Client: A methionine on this target, the HPt (histidine-containing phosphotransfer) domain-containing protein from Marinomonas, is cradled by both chains of my antibody Fv.

The target: MQDFDIVDYGNRLGNNKMLMTLVAKEFLTEGAGLVEQIMAQAAADDWNAVARTAHRIKGASAEVSGLAMSATAQQLEVVLEKQDIDAAKQVLEQLQKDYVALASALSNSAF

My starting design: VH: QVQLVESGGGVVQPGGSLRLSCAASGFTGGTLETHWVRQVPGKGLEWVAIIIFRRGLGYYADSVQGRFTISRDNSKKTLFLRMNSLRAEDTAVYYCAKSEKQHGYFDYWGQGTLVTVSS VL: DIQMTQSPSTLSASVGDRVTITCRASQGIDDRLAWYQQKPGKAPKLLIYKADERASGVPSRFSGSGSGTEFTLTITSLQPEDFATYYCQQSYDPPTFGQGTKVEIK

The two are predicted to dock like this:
């Protein structure tokens, strides 16, 4: 699964360079906040909140064609539906890695 | 029906400041990009700024970068353009314009508000 | 910035004429082009987007064509309400507009 699909991203935004830049910048701020929030929720054992935040992360990362991060967020929803907390912790670690990779790809892209 | 109404235009001295407002009604929930576009009377059109939804992040034409700020209120019903360090070349009718159905195409426009910068 | 150059600047025509307005981009913009109509004292009105798609409610006598760097707006049977100024606009980059083409009654 790609960290960032720039071709899909362009297709989603009409290949408008200004819009692609603006949406990417918005995600870099929002995504950092969401990852911080979901980690704090997990540390507090608030797994219902973790599931809700995972849903938001799935949508936000999909908007910037962050396919790996979106898929990992979806998997987090699935394992939490099964109440598998040990798996959820492992998926959260992967989610952090996926965010770092996506953020790096977006920051380094020339649209 | 979507309706956009600009206000806040007027006469101001060079170096002065002004805040324009754009009230939106009848919003359909399409794309969320909203723009300011200006036109010197009898002349062509110049794009000024864009805002998109969520955090209200703005992007600006080079001619206004650092002097103008686009923003939206918490209800997201009113768009603002704060204009600082105004120059004679900023004299124009200012339109708010909305890309509702297709990104980057302005399918809704207000009727404009005139800003005159003169000494 | 992508510069948009329209020609002609002014065009004189009669009701019923076929008129053609061209717009050239300083670099390739794929099909990311719009045409607007503006009458005195009024805001612009979107006619064409994506180079050749008519906006809602726009009469079929208006058509657009082109891709890359060269684009055309055609009005196949000019009506009295079509005397106006027409602008092209690119949506590939930060928006820029052509200088306008004024269509006047002959």

Consultant: That is M18, surrounded by H:W47, H:I50, H:Y59, L:P94 and L:P95. H: and L: mark the heavy and light chains, target residues have no prefix, and numbering is sequential along each chain. Every structure and outcome here is computed, not measured.

Client: What happens with H:L57->F and H:Y59->R?

Consultant: Both sit in CDR-H2, the leucine against L22, K25 and E26, the tyrosine against M18. This variant is predicted to bind far more tightly and becomes the template, the design that later swaps are built on and compared with. H:F57 rests on K25 and E26, H:R59 reaches M18 and L22, and the backbones of H:G56 and H:F57 gain hydrogen bonds to E26. The loop probably seats better against the helix, though neither swap can take sole credit.

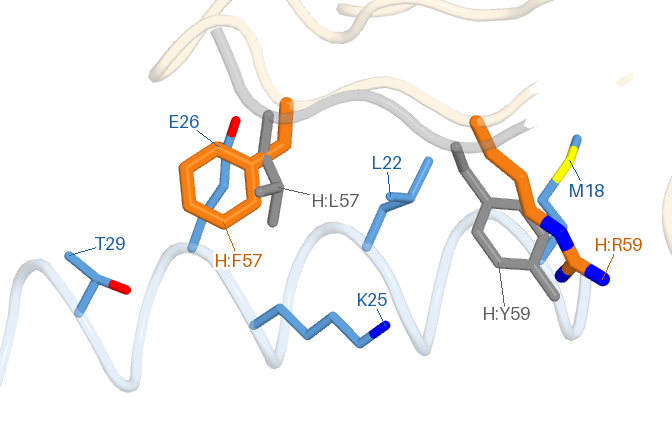
H:L57->F and H:Y59->R near M18, L22, K25, E26 and T29, with old side chains gray, new ones orange and target residues blue. Dashes in these pictures mark polar contacts in a single prediction; the description keeps to bonds found in a majority of the models.

Client: How about H:G56->I with L:Y92->F?

Consultant: The glycine's backbone bonds to E26, while the CDR-L3 tyrosine lies against K17 and pairs with its backbone. The model has this variant binding far more weakly, with no reliable placement. Either crowding at the glycine or loss of the tyrosine hydroxyl could be responsible.

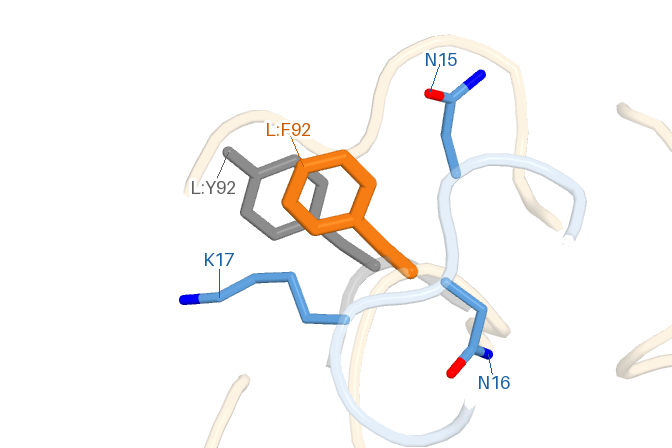
L:Y92->F beside N15, N16 and K17.

Client: And H:G58->L with L:D93->G?

Consultant: H:G58 only grazes L22, and L:D93 brushes N16, K17 and M18. This pair is predicted to bind much more weakly, and no dependable structure emerges. Such faint contacts explain little, so loop shape may be involved.

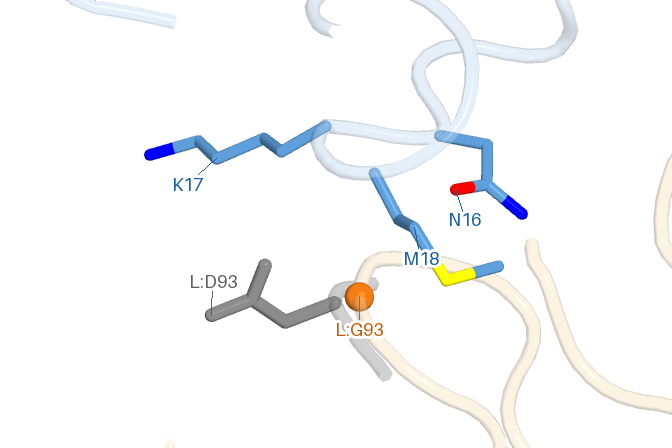
L:D93->G beside N16, K17 and M18.

Client: What if H:G58->L comes with L:D93->T?

Consultant: The same light contacts are at stake, and again the variant is expected to bind far more weakly. Its position is uncertain. The shared leucine is a suspect, but neither variant isolates it.

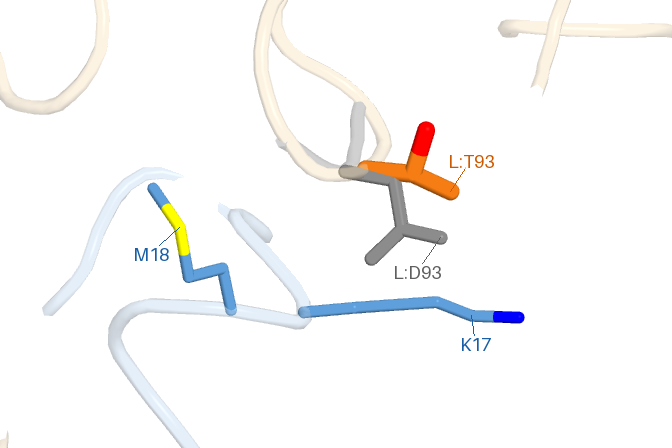
L:D93->T near K17 and M18, laid onto the template's pose.

Client: What about reversing a charge with H:R59->D?

Consultant: The arginine leans on M18 and L22. Predicted binding is essentially unchanged, so the template keeps it. Aspartate retains only L22, while H:F57 picks up T29. A positive charge seems unnecessary here.

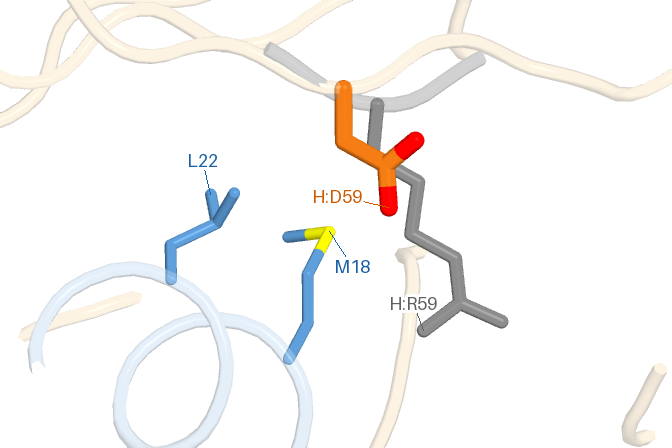
H:R59->D beside M18 and L22.

Client: And H:G58->D alone?

Consultant: That glycine just skims L22. With aspartate, the design is predicted to bind more weakly. The new residue still hardly meets the target, but H:G56 and H:F57 lose their backbone bonds to E26, and H:R54 loses its salt bridge to E30. Glycine may permit a backbone shape that positions its neighbours.

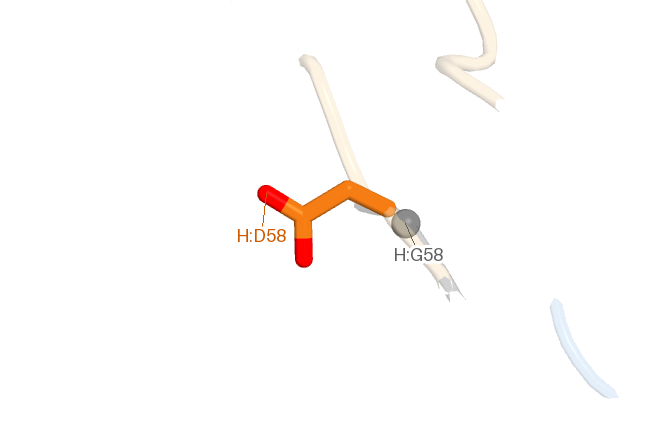
H:G58->D, with no target residue close enough to draw.

Client: How do H:R55->E and L:D93->T fare?

Consultant: H:R55, in CDR-H2, rests on E26 and bonds to it through the backbone; L:D93 lightly touches N16 through M18. Together the swaps are computed to bind far more weakly, without a trustworthy pose. Glutamate might be repelled by E26 and E30, although the threonine could also contribute.

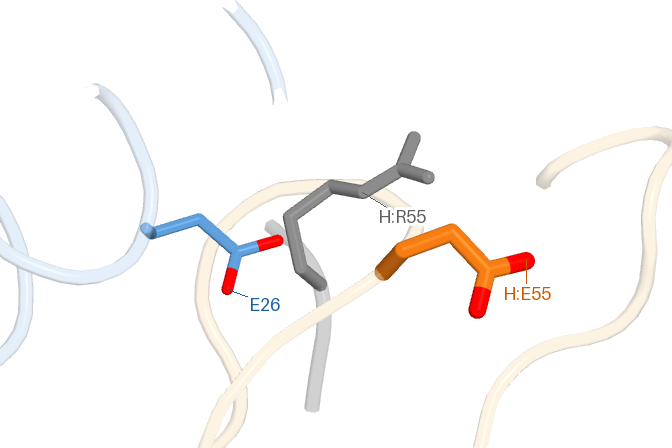
H:R55->E beside E26.

Client: What of H:H103->W with L:Y92->M?

Consultant: The CDR-H3 histidine bonds to the backbone of R12 and nestles against L13 and L19, while the tyrosine holds K17. This variant is predicted to bind much more weakly. Its contacts cannot be read reliably; tryptophan may be too bulky, or the tyrosine may be missed.

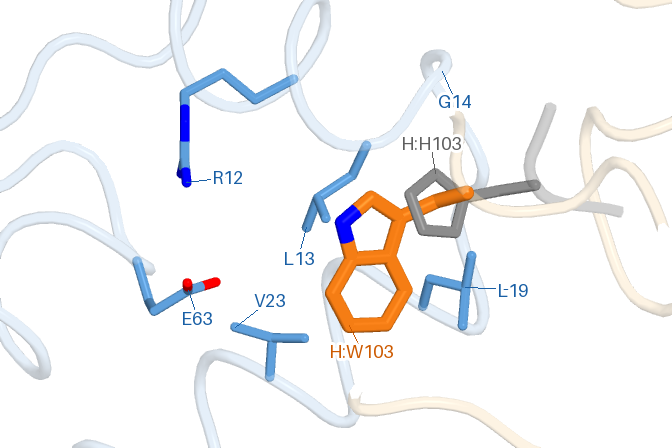
H:H103->W among R12, L13, G14, L19, V23 and E63.

Client: And H:G104->T with L:S91->G?

Consultant: H:G104, in CDR-H3, has no consistent target contact, and the backbone of L:S91, in CDR-L3, bonds to N16. The prediction is that it binds far more weakly, with no settled arrangement. Removing one glycine and adding another could change the shapes these loops prefer.

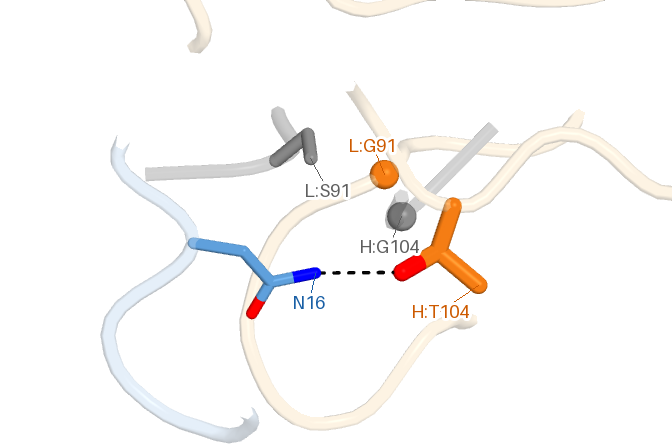
H:G104->T and L:S91->G near N16.

Client: What does H:I50->N with L:D93->L do?

Consultant: The CDR-H2 isoleucine presses on M18 and L22, and the aspartate sits at the fringe of N16 through M18. Modelled together, the swaps bind much more weakly and leave the pose unresolved. A polar amide probably suits that hydrophobic patch poorly, but its effect cannot be separated from the leucine's.

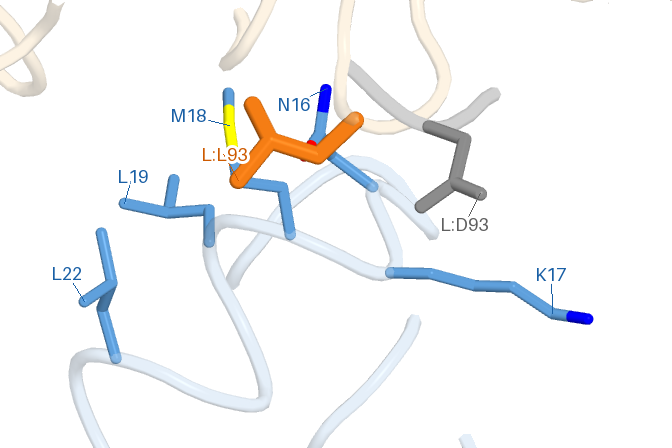
L:D93->L laid onto the template's pose, near N16, K17, M18, L19 and L22.

Client: What about H:R54->Y?

Consultant: This CDR-H2 arginine forms salt bridges with E26, E30 and E63. The tyrosine variant is predicted to bind far more weakly, and no convincing complex forms in the model. A neutral ring presumably cannot replace a positive charge amid those glutamates.

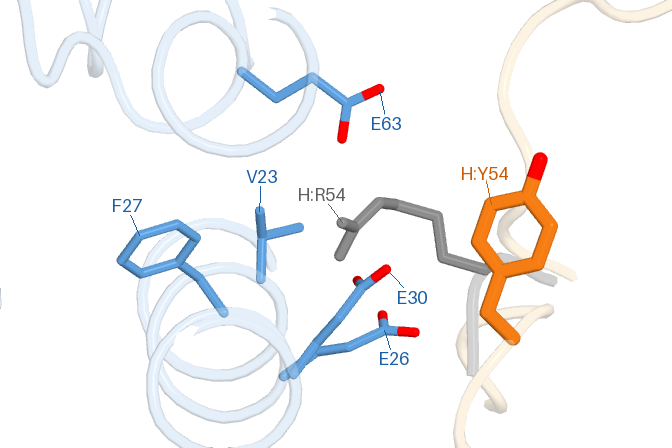
H:R54->Y among V23, E26, F27, E30 and E63.

Client: And L:Y92->L by itself?

Consultant: The tyrosine lies along K17, their backbones hydrogen-bonded. With leucine, the design is expected to bind far more weakly. Both K17 interactions survive, yet H:G56 and H:F57 lose their backbone bonds to E26. Local contacts don't explain this; perhaps tyrosine helps orient the whole Fv.

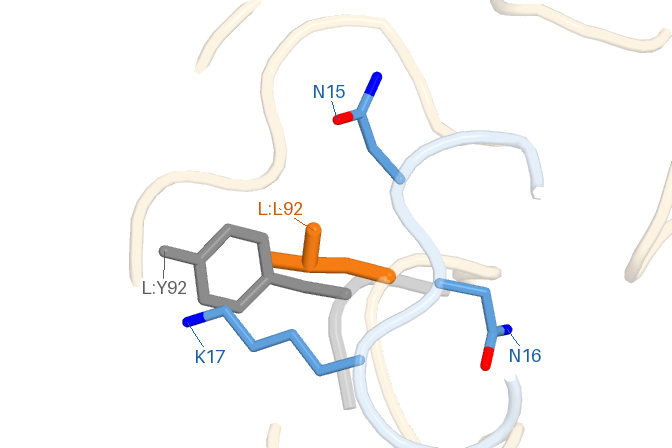
L:Y92->L beside N15, N16 and K17.

Client: How does H:R54->L compare?

Consultant: It replaces the same arginine bridging E26, E30 and E63. It too is predicted to bind much more weakly than the template, with no credible placement. As neither a ring nor an aliphatic chain substitutes, charge is the likely requirement.

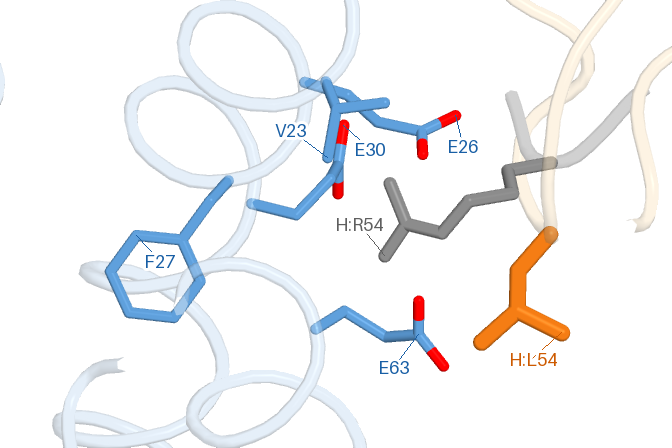
H:R54->L among V23, E26, F27, E30 and E63.

Client: What happens with L:P94->T?

Consultant: This CDR-L3 proline is part of the cradle around M18. The variant is predicted to bind more tightly and becomes the template. Threonine keeps the M18 contact, while L:D93 gains a backbone bond to N16 and settles against K17. H:F57 reaches T29 but loses its backbone bond to E26, and H:R54 loses its bridge to E30. Releasing proline's constraint may let CDR-L3 fit more closely.

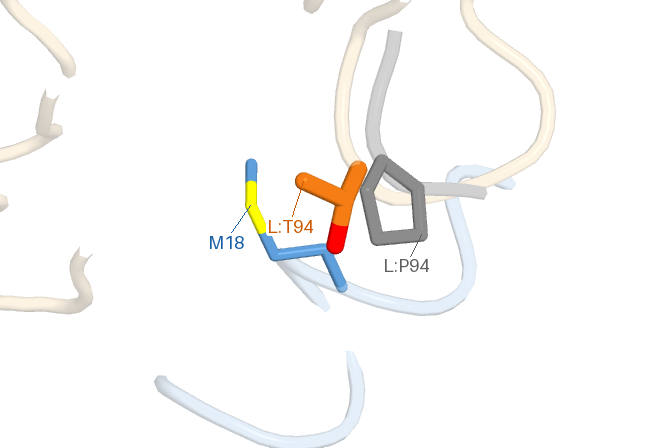
L:P94->T beside M18.

Client: And H:Q102->N with L:R32->Q?

Consultant: The CDR-H3 glutamine makes no lasting target contact, and the CDR-L1 arginine bonds to the backbone of G14. This pair is computed to bind more tightly, so both swaps enter the template. L:Q32 bonds to the backbones of G14 and N15 and rests against N15, while H:N102 still has no steady partner. An amide plausibly suits that exposed loop backbone, though an indirect effect of H:N102 remains possible.

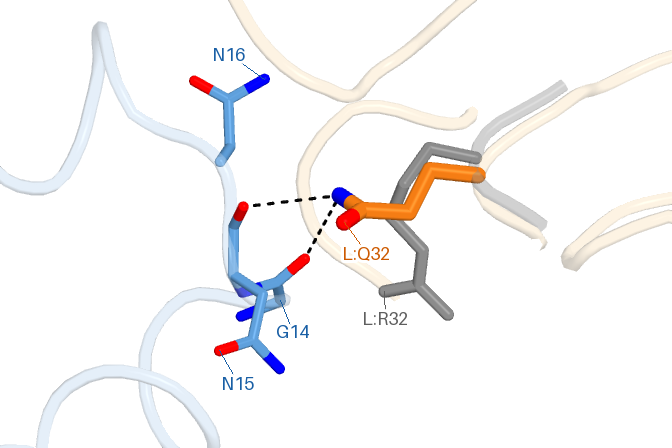
L:R32->Q beside G14, N15 and N16.

Client: What about H:G58->N with L:D93->Y?

Consultant: The glycine still grazes L22, but the aspartate now hydrogen-bonds with N16 and M18 and lies against K17. The variant is predicted to bind more weakly. Tyrosine keeps only K17, H:R55 loses a salt bridge to E30, and H:F57 leaves L22. Lost hydrogen bonds and a disturbed CDR-H2 could both contribute.

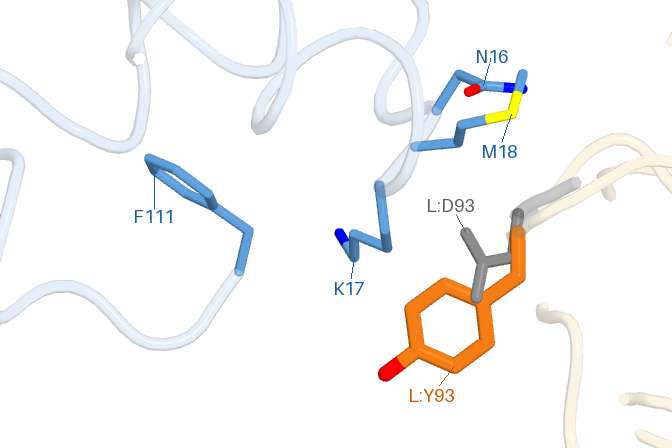
L:D93->Y near N16, K17, M18 and F111.

Client: Which design comes out best overall?

Consultant: The one carrying H:L57->F, H:Y59->R, H:Q102->N, L:R32->Q and L:P94->T. It is predicted to bind far more tightly than the start, with a confidently modelled interface.

Its sequence: VH: QVQLVESGGGVVQPGGSLRLSCAASGFTGGTLETHWVRQVPGKGLEWVAIIIFRRGFGRYADSVQGRFTISRDNSKKTLFLRMNSLRAEDTAVYYCAKSEKNHGYFDYWGQGTLVTVSS VL: DIQMTQSPSTLSASVGDRVTITCRASQGIDDQLAWYQQKPGKAPKLLIYKADERASGVPSRFSGSGSGTEFTLTITSLQPEDFATYYCQQSYDTPTFGQGTKVEIK

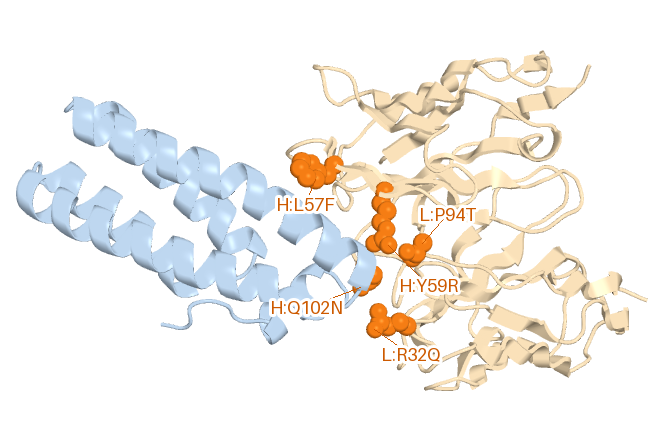
The whole final complex, with the target pale blue, the binder pale orange and side chains that differ from the start as orange spheres.

Client: So what does this target want from a binder?

Consultant: The predictions favor a positive charge at H:54, facing E30 and E63, with H:R55 alongside. They favor hydrophobic cover for the helix: H:W47, H:I50 and L:P95 around M18, H:I52 on L19, L22 and V23, and H:F57 reaching from L22 to T29. H:59 accepts either charge.

Along R12 to M18, they favor hydrogen bonds involving backbone atoms, supplied by H:H103, L:Q32 and L:S91 through L:D93, with tyrosine at L:92 and threonine over proline at L:94.

They argue against neutral, hydrophobic replacements at H:54, leucine at L:92 and giving up glycine at H:58. Swaps at H:50, H:55, H:56, H:103, H:104, L:91 and L:93 also look risky, though that evidence comes only from paired changes.